Designing a nanobody against an AcrR family regulator

The starting design is a 125-residue nanobody (VHH) that sits against a largely helical surface of an AcrR family transcriptional regulator from Moryella indoligenes. All structures and binding outcomes here are a computer model's predictions, not measurements.

Target sequence: MPSERFFKLAKEKQERILRAGFHEFCRVSVADASINSIIREADISRGSFYTYFEDKMDLLRHIMTKFMKQYEDSVLDFLRQSGGDIFLCARMLYGHCHREFRTEDGLRFMRNIFSDAELMQEMTQSCDAGGYNEMQRRGRAFCARVYQELDHRNYSVDEEQLMYLLPMVFTSTIRCAAIAANCPERVEEVQRNLRHELEILKYGVLRREDREVAEQ

Starting design: QVQLQESGGGLVQAGGSLRLSCAASGGTISDYVMGWFRQAPGKEREFVAASLDDDGLTYYADSVRGRFTISRDNAKNTVYLEMNSLKPEDTAVYYCAAGKPFFFAYRDESGYDFWGQGTQVTVSS

Predicted structure:
Amino acid sequence: MPSERFFKLAKEKQERILRAGFHEFCRVSVADASINSIIREADISRGSFYTYFEDKMDLLRHIMTKFMKQYEDSVLDFLRQSGGDIFLCARMLYGHCHREFRTEDGLRFMRNIFSDAELMQEMTQSCDAGGYNEMQRRGRAFCARVYQELDHRNYSVDEEQLMYLLPMVFTSTIRCAAIAANCPERVEEVQRNLRHELEILKYGVLRREDREVAEQ
Amino acid sequence: QVQLQESGGGLVQAGGSLRLSCAASGGTISDYVMGWFRQAPGKEREFVAASLDDDGLTYYADSVRGRFTISRDNAKNTVYLEMNSLKPEDTAVYYCAAGKPFFFAYRDESGYDFWGQGTQVTVSS
Repeated sequence: MPSERFFKLAKEKQERILRAGFHEFCRVSVADASINSIIREADISRGSFYTYFEDKMDLLRHIMTKFMKQYEDSVLDFLRQSGGDIFLCARMLYGHCHREFRTEDGLRFMRNIFSDAELMQEMTQSCDAGGYNEMQRRGRAFCARVYQELDHRNYSVDEEQLMYLLPMVFTSTIRCAAIAANCPERVEEVQRNLRHELEILKYGVLRREDREVAEQ
Repeated sequence: QVQLQESGGGLVQAGGSLRLSCAASGGTISDYVMGWFRQAPGKEREFVAASLDDDGLTYYADSVRGRFTISRDNAKNTVYLEMNSLKPEDTAVYYCAAGKPFFFAYRDESGYDFWGQGTQVTVSS
């Protein structure tokens, strides 16, 4: 977690530091990432860096937290544009992520962060009860925001059910976009697979009450 | 290398409408995420709207949603902000921006590399 001193910096300086970190994590693997390269680009001292962050992993986690917040806001934007249709929202998200992951920086970042199995294990921190509780709290807050914007006329899912549906829809969508970007020859296959997955999830969210008939 | 020039600002009564234009040169707007930001006196610059690409994906700050519309005209290399139902709190200098923000950073000024000089919008009571 960045220090209070970091959050008291002018917004432009905070952004300059995060951008320098992001560029370095795009350039090389996280293991090879250099604090010296980051502080040089950010125009700060090494001492200042350690007053803001414990280490480069603390910086990386904060960059990822900022990206997650921006991602959540964008999902809500797509949801509103789709009239609360979570599955149309997923298609919009796929298109956007596919374009982002095809960029040079997108491919590099994907390769350096998501291909590193040891890093992915450390980031999940499944053994850390504090980290697990925070991740669960964040997921519930996001779910509550999605639930407020969901098209409840067409989708009968309640808020607790939505906590399970969201990961199925959006994580699979992002994963498919990443595969398509990394393996362009598989784009048509990946799009077809995602379509089938979304169709299965969509019909599982329809209320059975809408199908009650006069058989009574 | 991309240069942006805003126009269309001015004085308008509350409830009125304005259309801002942002003409681009030295680059093609279809290569960029195009955004509008604004800065009221004594306040930090804030996000207003963004157009991500030709797929029609657009985003708005909550304060302007339903009242403002961002659009593109690729033939004129120009992006627009149509502002309807204007309120006194919409008074600000409006800036056009272009960039290639990574992920979902289109709401963040750091995602934009090129900025116009701004155009003043004043909404009177």

Residues are numbered sequentially along each chain, not by an antibody scheme. In the binder's CDR3 loop, F102, F103, F104 and Y106 lie against the target, while R107 and D108 form salt bridges with target D77 and K66. CDR2 rests near target F78, H96 and R99, and framework residues D62 and R65 pair with target R80 and D77. Each round makes swaps in the working design, the best binder so far, and is ranked against it.

1. Problem: What does F to Y at position 103 do? Solution: The variant ranks far lower and is dropped. In CDR3, F103 lies against target F101, and its backbone hydrogen-bonds to target H96 and E100. The variant cannot be placed reliably, so its contacts are unknown. Tyrosine adds only a hydroxyl, which suggests that this spot has little room for extra size or polarity.

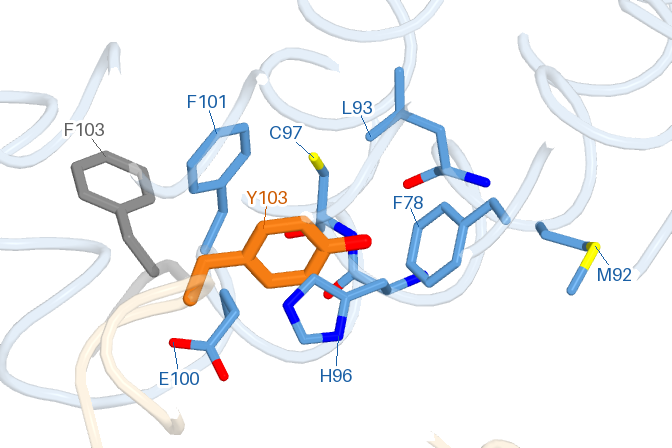
F to Y at position 103, overlaid on the earlier pose, with the old side chain gray, the new one orange and target residues including H96, E100 and F101 blue. Throughout, dashed lines are the polar contacts of just the one model drawn; the description keeps to bonds found in a majority of the models.

2. Problem: How does Y to V at position 106 fare? Solution: It ranks far lower, so Y106 stays. This CDR3 tyrosine both touches and hydrogen-bonds to target S74, whereas the valine variant has no dependable binding position. A short side chain without a polar group probably cannot supply either the reach or the bond.

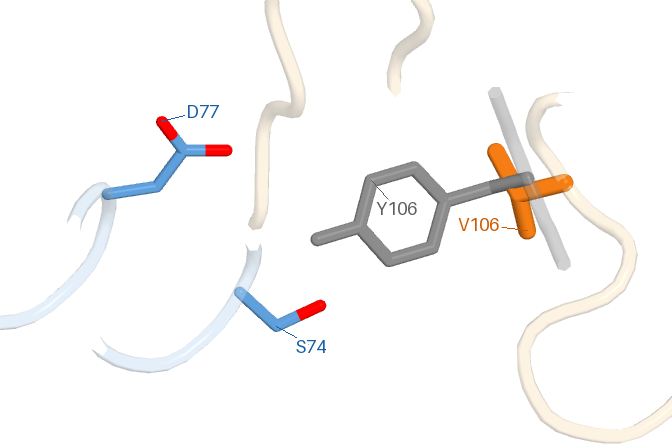
Y to V at position 106, beside target S74 and D77.

3. Problem: What follows from Y to M at position 59 together with F to K at position 103? Solution: The pair ranks far lower and is discarded. Y59 in CDR2 rests on target D77 and F78, and F103 on target F101; after the swaps, the model finds no convincing fit. A charge in a hydrophobic spot is a plausible cause, but losing the ring at 59 may also matter.

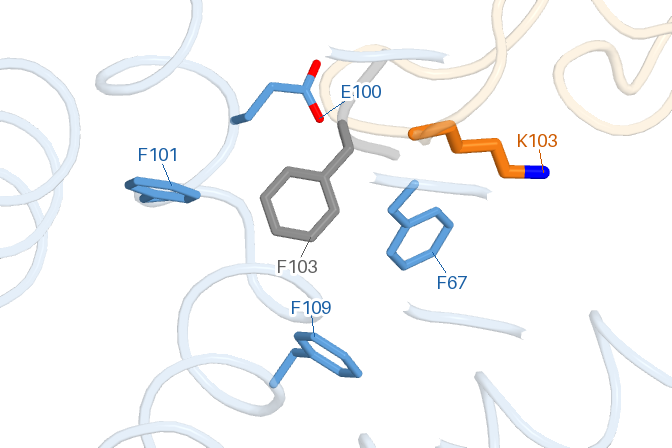
F to K at position 103, overlaid on the earlier pose near target F67, E100, F101 and F109.

4. Problem: What about G to N at position 56 with F to W at position 104? Solution: This design ranks far lower, and neither swap is kept. G56 in CDR2 only grazes target Q81, while F104 in CDR3 is surrounded by target Q70, Y71, S74, F78, L93, H96 and C97. The variant's placement is uncertain. Tryptophan may overfill that pocket, though its effect cannot be separated from the loss of a flexible glycine.

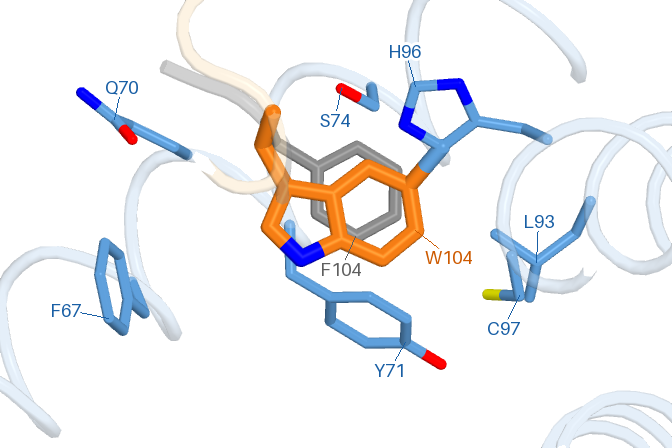
F to W at position 104, among target residues including Y71, L93, H96 and C97.

5. Problem: Does F to V at position 102 change the ranking? Solution: It ranks about level, and the working design keeps F102. This CDR3 ring touches target F22, F67, D105, G106 and F109; valine retains only F22 and D105. Among other shifts, binder F103 reaches target F22 and binder Y59 gains a hydrogen bond to target H96. These adjustments may compensate for the smaller hydrophobic side chain.

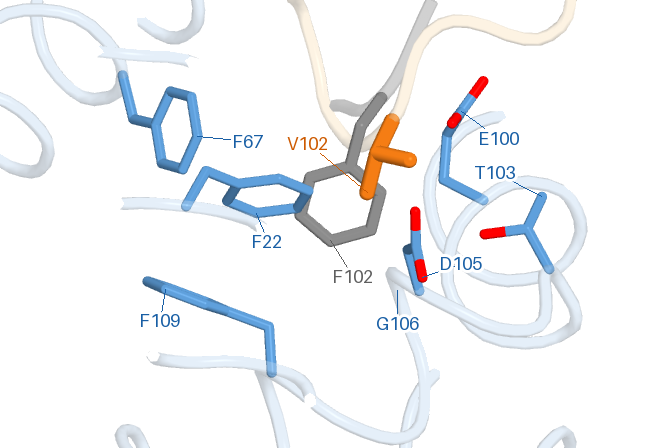
F to V at position 102, near target F22, F67, D105 and F109.

6. Problem: How do P to N at position 101 and F to T at position 104 fare together? Solution: They rank far lower and are set aside. P101 in CDR3 only brushes target E100, while F104 fills the pocket by target Y71 and L93. No reliable complex emerges for the variant. Small, polar threonine may leave the pocket underfilled, and removing proline may loosen the loop.

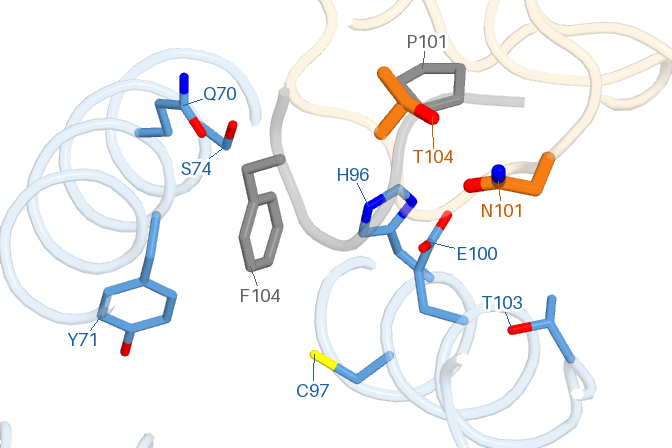
P to N at position 101 and F to T at position 104, overlaid on the earlier pose near target Y71, H96 and E100.

7. Problem: What happens with F to I at position 104 alone? Solution: The design ranks far lower, and F104 remains. Isoleucine is hydrophobic, yet the model can no longer seat the binder with confidence. The pocket between target Y71, L93 and H96 seems to need the length and flat shape of phenylalanine as well as its nonpolar character.

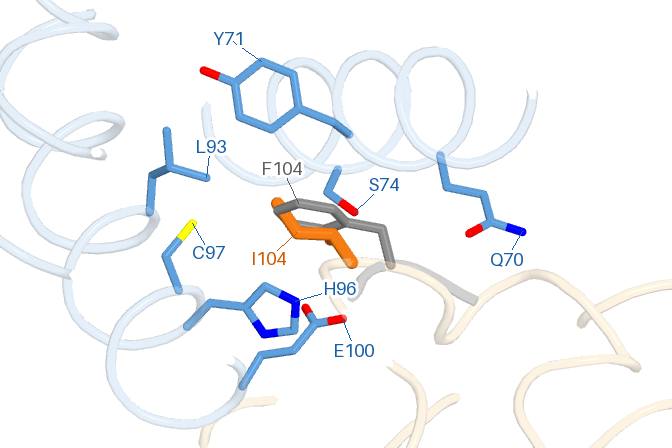
F to I at position 104, with target Y71, L93, H96 and C97.

8. Problem: And F to R at position 104? Solution: Arginine also ranks far lower and is dropped. It has the length to reach into the pocket, but would bring a charge near target Y71, L93 and C97. Burying that charge is probably costly, although there is no trustworthy structure of the variant to show it.

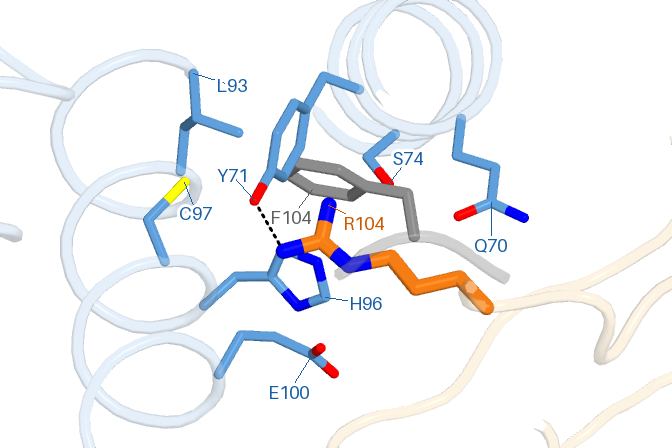
F to R at position 104, with target Y71, L93, C97 and E100.

9. Problem: What is the effect of D to Q at position 53? Solution: The ranking is essentially unchanged, so D53 stays. This CDR2 aspartate forms a salt bridge with target R99, which neutral glutamine hardly reaches. Neighboring binder D54 takes over the bridge, which may explain why the swap costs so little.

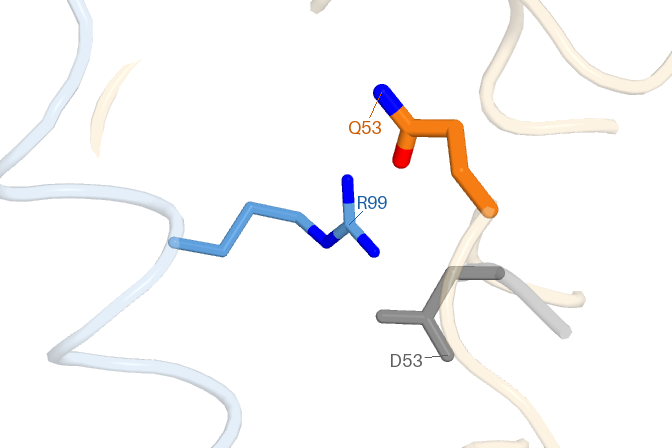
D to Q at position 53, beside target R99.

10. Problem: Where does F to P at position 102 with Y to G at position 106 rank? Solution: Far lower, and both swaps are discarded. The original rings lie against the target's F22 and F109 patch and its S74, respectively; without them the binding geometry is unresolved. Proline and glycine may also reshape CDR3. Rounds 2 and 5 make the loss of Y106 a likely contributor, but proline could do its own damage.

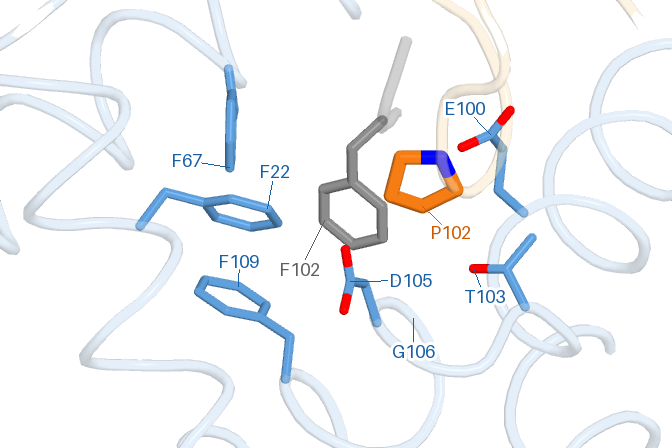
F to P at position 102, overlaid on the earlier pose near target F22, F67 and F109.

11. Problem: What does G to S at position 111 do? Solution: The variant ranks higher and becomes the working design. Neither residue at this CDR3 position keeps a steady hold on the target, and binder F102 loses its contact with target G106. The contacts do not explain the gain; serine may simply steady the loop.

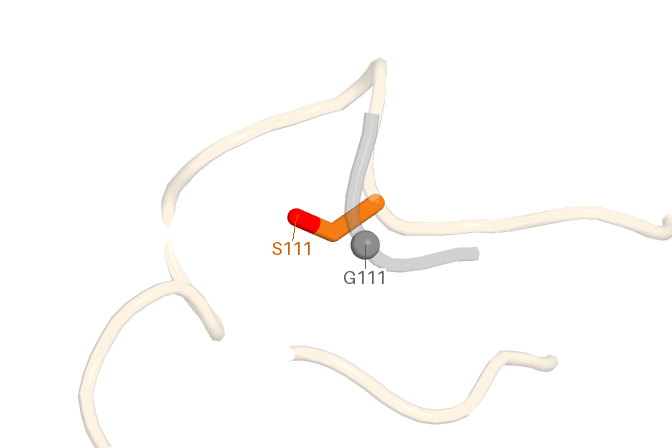
G to S at position 111, with no target residue near enough to draw.

12. Problem: How does S to Y at position 110 fare? Solution: It ranks far higher and is carried forward. In the working design, this CDR3 serine touches and hydrogen-bonds to target E15. Tyrosine spreads across target K11, E12 and E15, and its backbone hydrogen-bonds to target R19. The broad ring probably helps by covering the carbon stems of charged side chains along this helix. CDR2 also shifts: binder L52 and Y59 gain hydrogen bonds to target R99 and H96, while binder D55 and T58 lose links to target R99 and Q81.

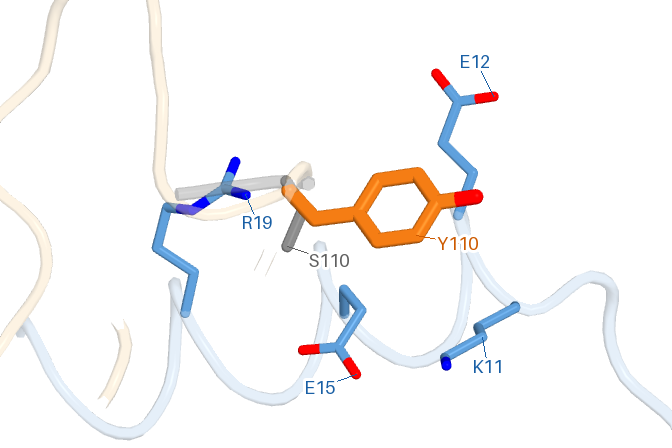
S to Y at position 110, alongside target K11, E12, E15 and R19.

13. Problem: What happens with D to T at position 54? Solution: Threonine ranks higher and joins the working design. Neither side chain at this CDR2 position makes a lasting contact with the target. The swap removes a negative charge and adds a branched side chain, but the contacts offer no reason for the result.

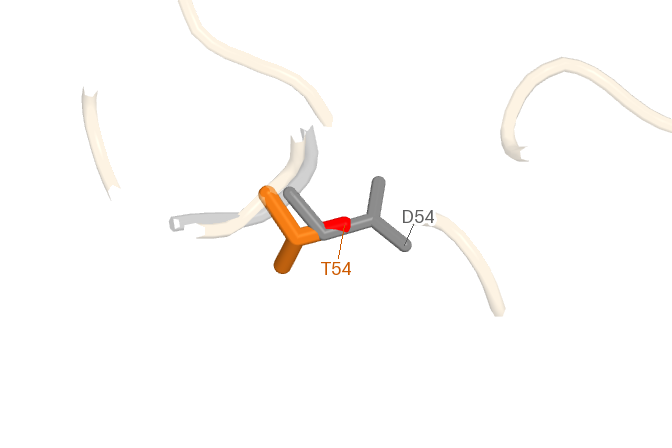
D to T at position 54, with no target residue within drawing range.

14. Problem: What about L to Y at position 52 with R to K at position 107? Solution: Together they rank higher, and both are kept. L52 in CDR2 touches target R99 and makes a backbone hydrogen bond with it; tyrosine lies against target H96 and R99 and hydrogen-bonds to target E100. In CDR3, lysine preserves the salt bridge to target D77 without arginine's packing. Nearby, binder F103 trades a backbone hydrogen bond with target H96 for one with Q70. This round alone cannot credit either swap.

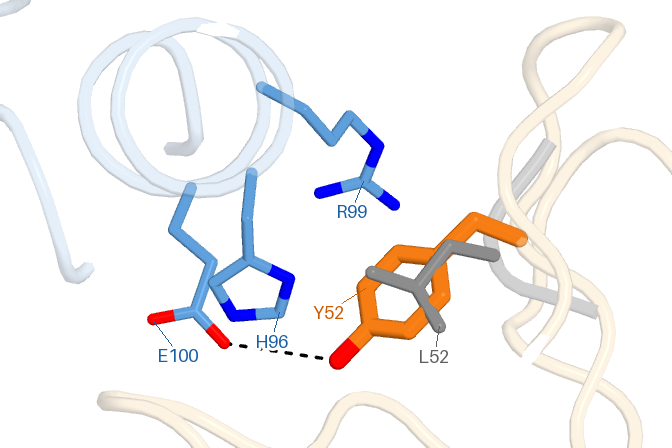
L to Y at position 52, next to target H96, R99 and E100.

15. Problem: What is the effect of P to Y at position 101? Solution: The design ranks far lower, so P101 stays. Both residues only skim target E100, but binder F103 loses its backbone hydrogen bond to target Q70. That modest change hardly explains so large a fall. Proline's rigidity may help position the aromatic residues that follow it.

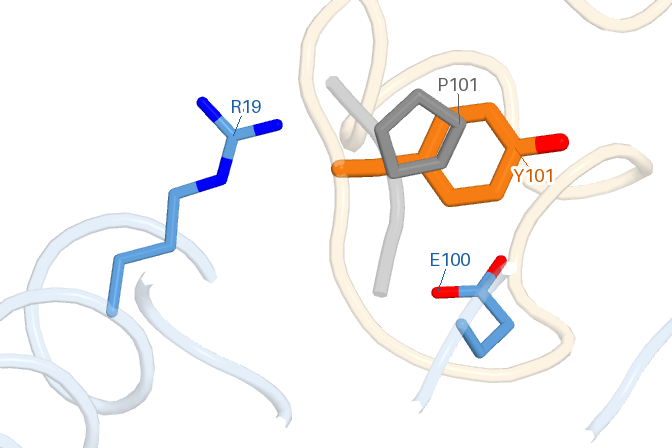
P to Y at position 101, with target R19 and E100.

16. Problem: How do Y to L at position 52 and T to D at position 54 fare together? Solution: These reversions rank about level, and the working design is unchanged. Leucine gives up tyrosine's contacts with target H96 and E100 but regains the backbone bond with target R99. Position 54 loses a faint touch on target R99 and R102, and binder F103 bonds to target H96 again instead of Q70. Because this variant differs from the round 12 design only by K107, lysine may account for much of the gain in round 14.

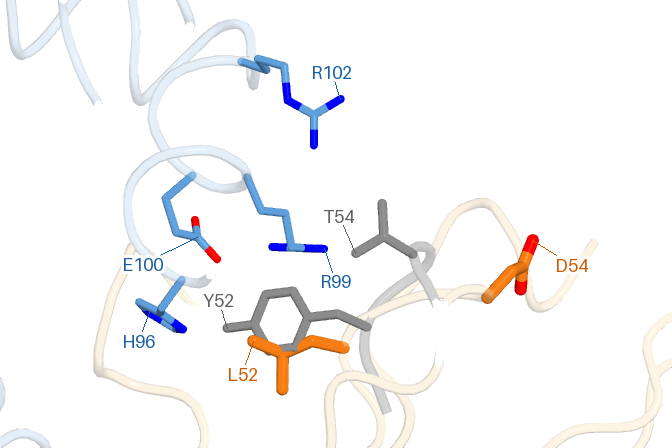
Y to L at position 52 and T to D at position 54, near target H96, R99, E100 and R102.

The best design comes from round 14. It carries Y52, T54, K107, Y110 and S111, ranks far higher than the start and has a confidently predicted interface.

Final design: QVQLQESGGGLVQAGGSLRLSCAASGGTISDYVMGWFRQAPGKEREFVAASYDTDGLTYYADSVRGRFTISRDNAKNTVYLEMNSLKPEDTAVYYCAAGKPFFFAYKDEYSYDFWGQGTQVTVSS

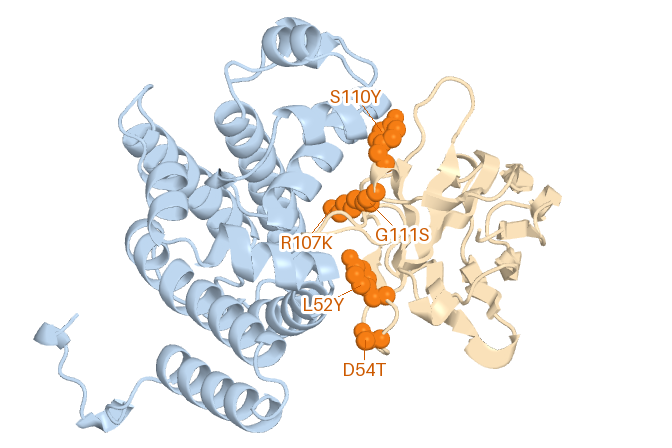
The whole final complex, with the target pale blue, the binder pale orange and side chains that differ from the start as orange spheres.

Against this target, the predictions favor an aromatic CDR3. They call for phenylalanine at 104 in the pocket by target Y71, L93 and H96, phenylalanine at 103, and tyrosine at 106 to meet target S74. Tyrosine at 110, lying along target K11, E12 and E15, gives the largest rise in predicted binding. Proline at 101 and serine at 111 are favored despite little direct contact, perhaps for loop shape.

Around this core, the favored designs keep a positive side chain at 107 facing target D77, with lysine possibly preferable, and an acidic CDR2 residue near target R99. Position 102 tolerates valine, and Y52 with T54 ranks about level with L52 and D54 once K107 is present. The predictions argue against adding a hydroxyl at 103, putting a branched aliphatic or positively charged side chain at 104, shrinking Y106, or replacing P101 with a bulky aromatic residue.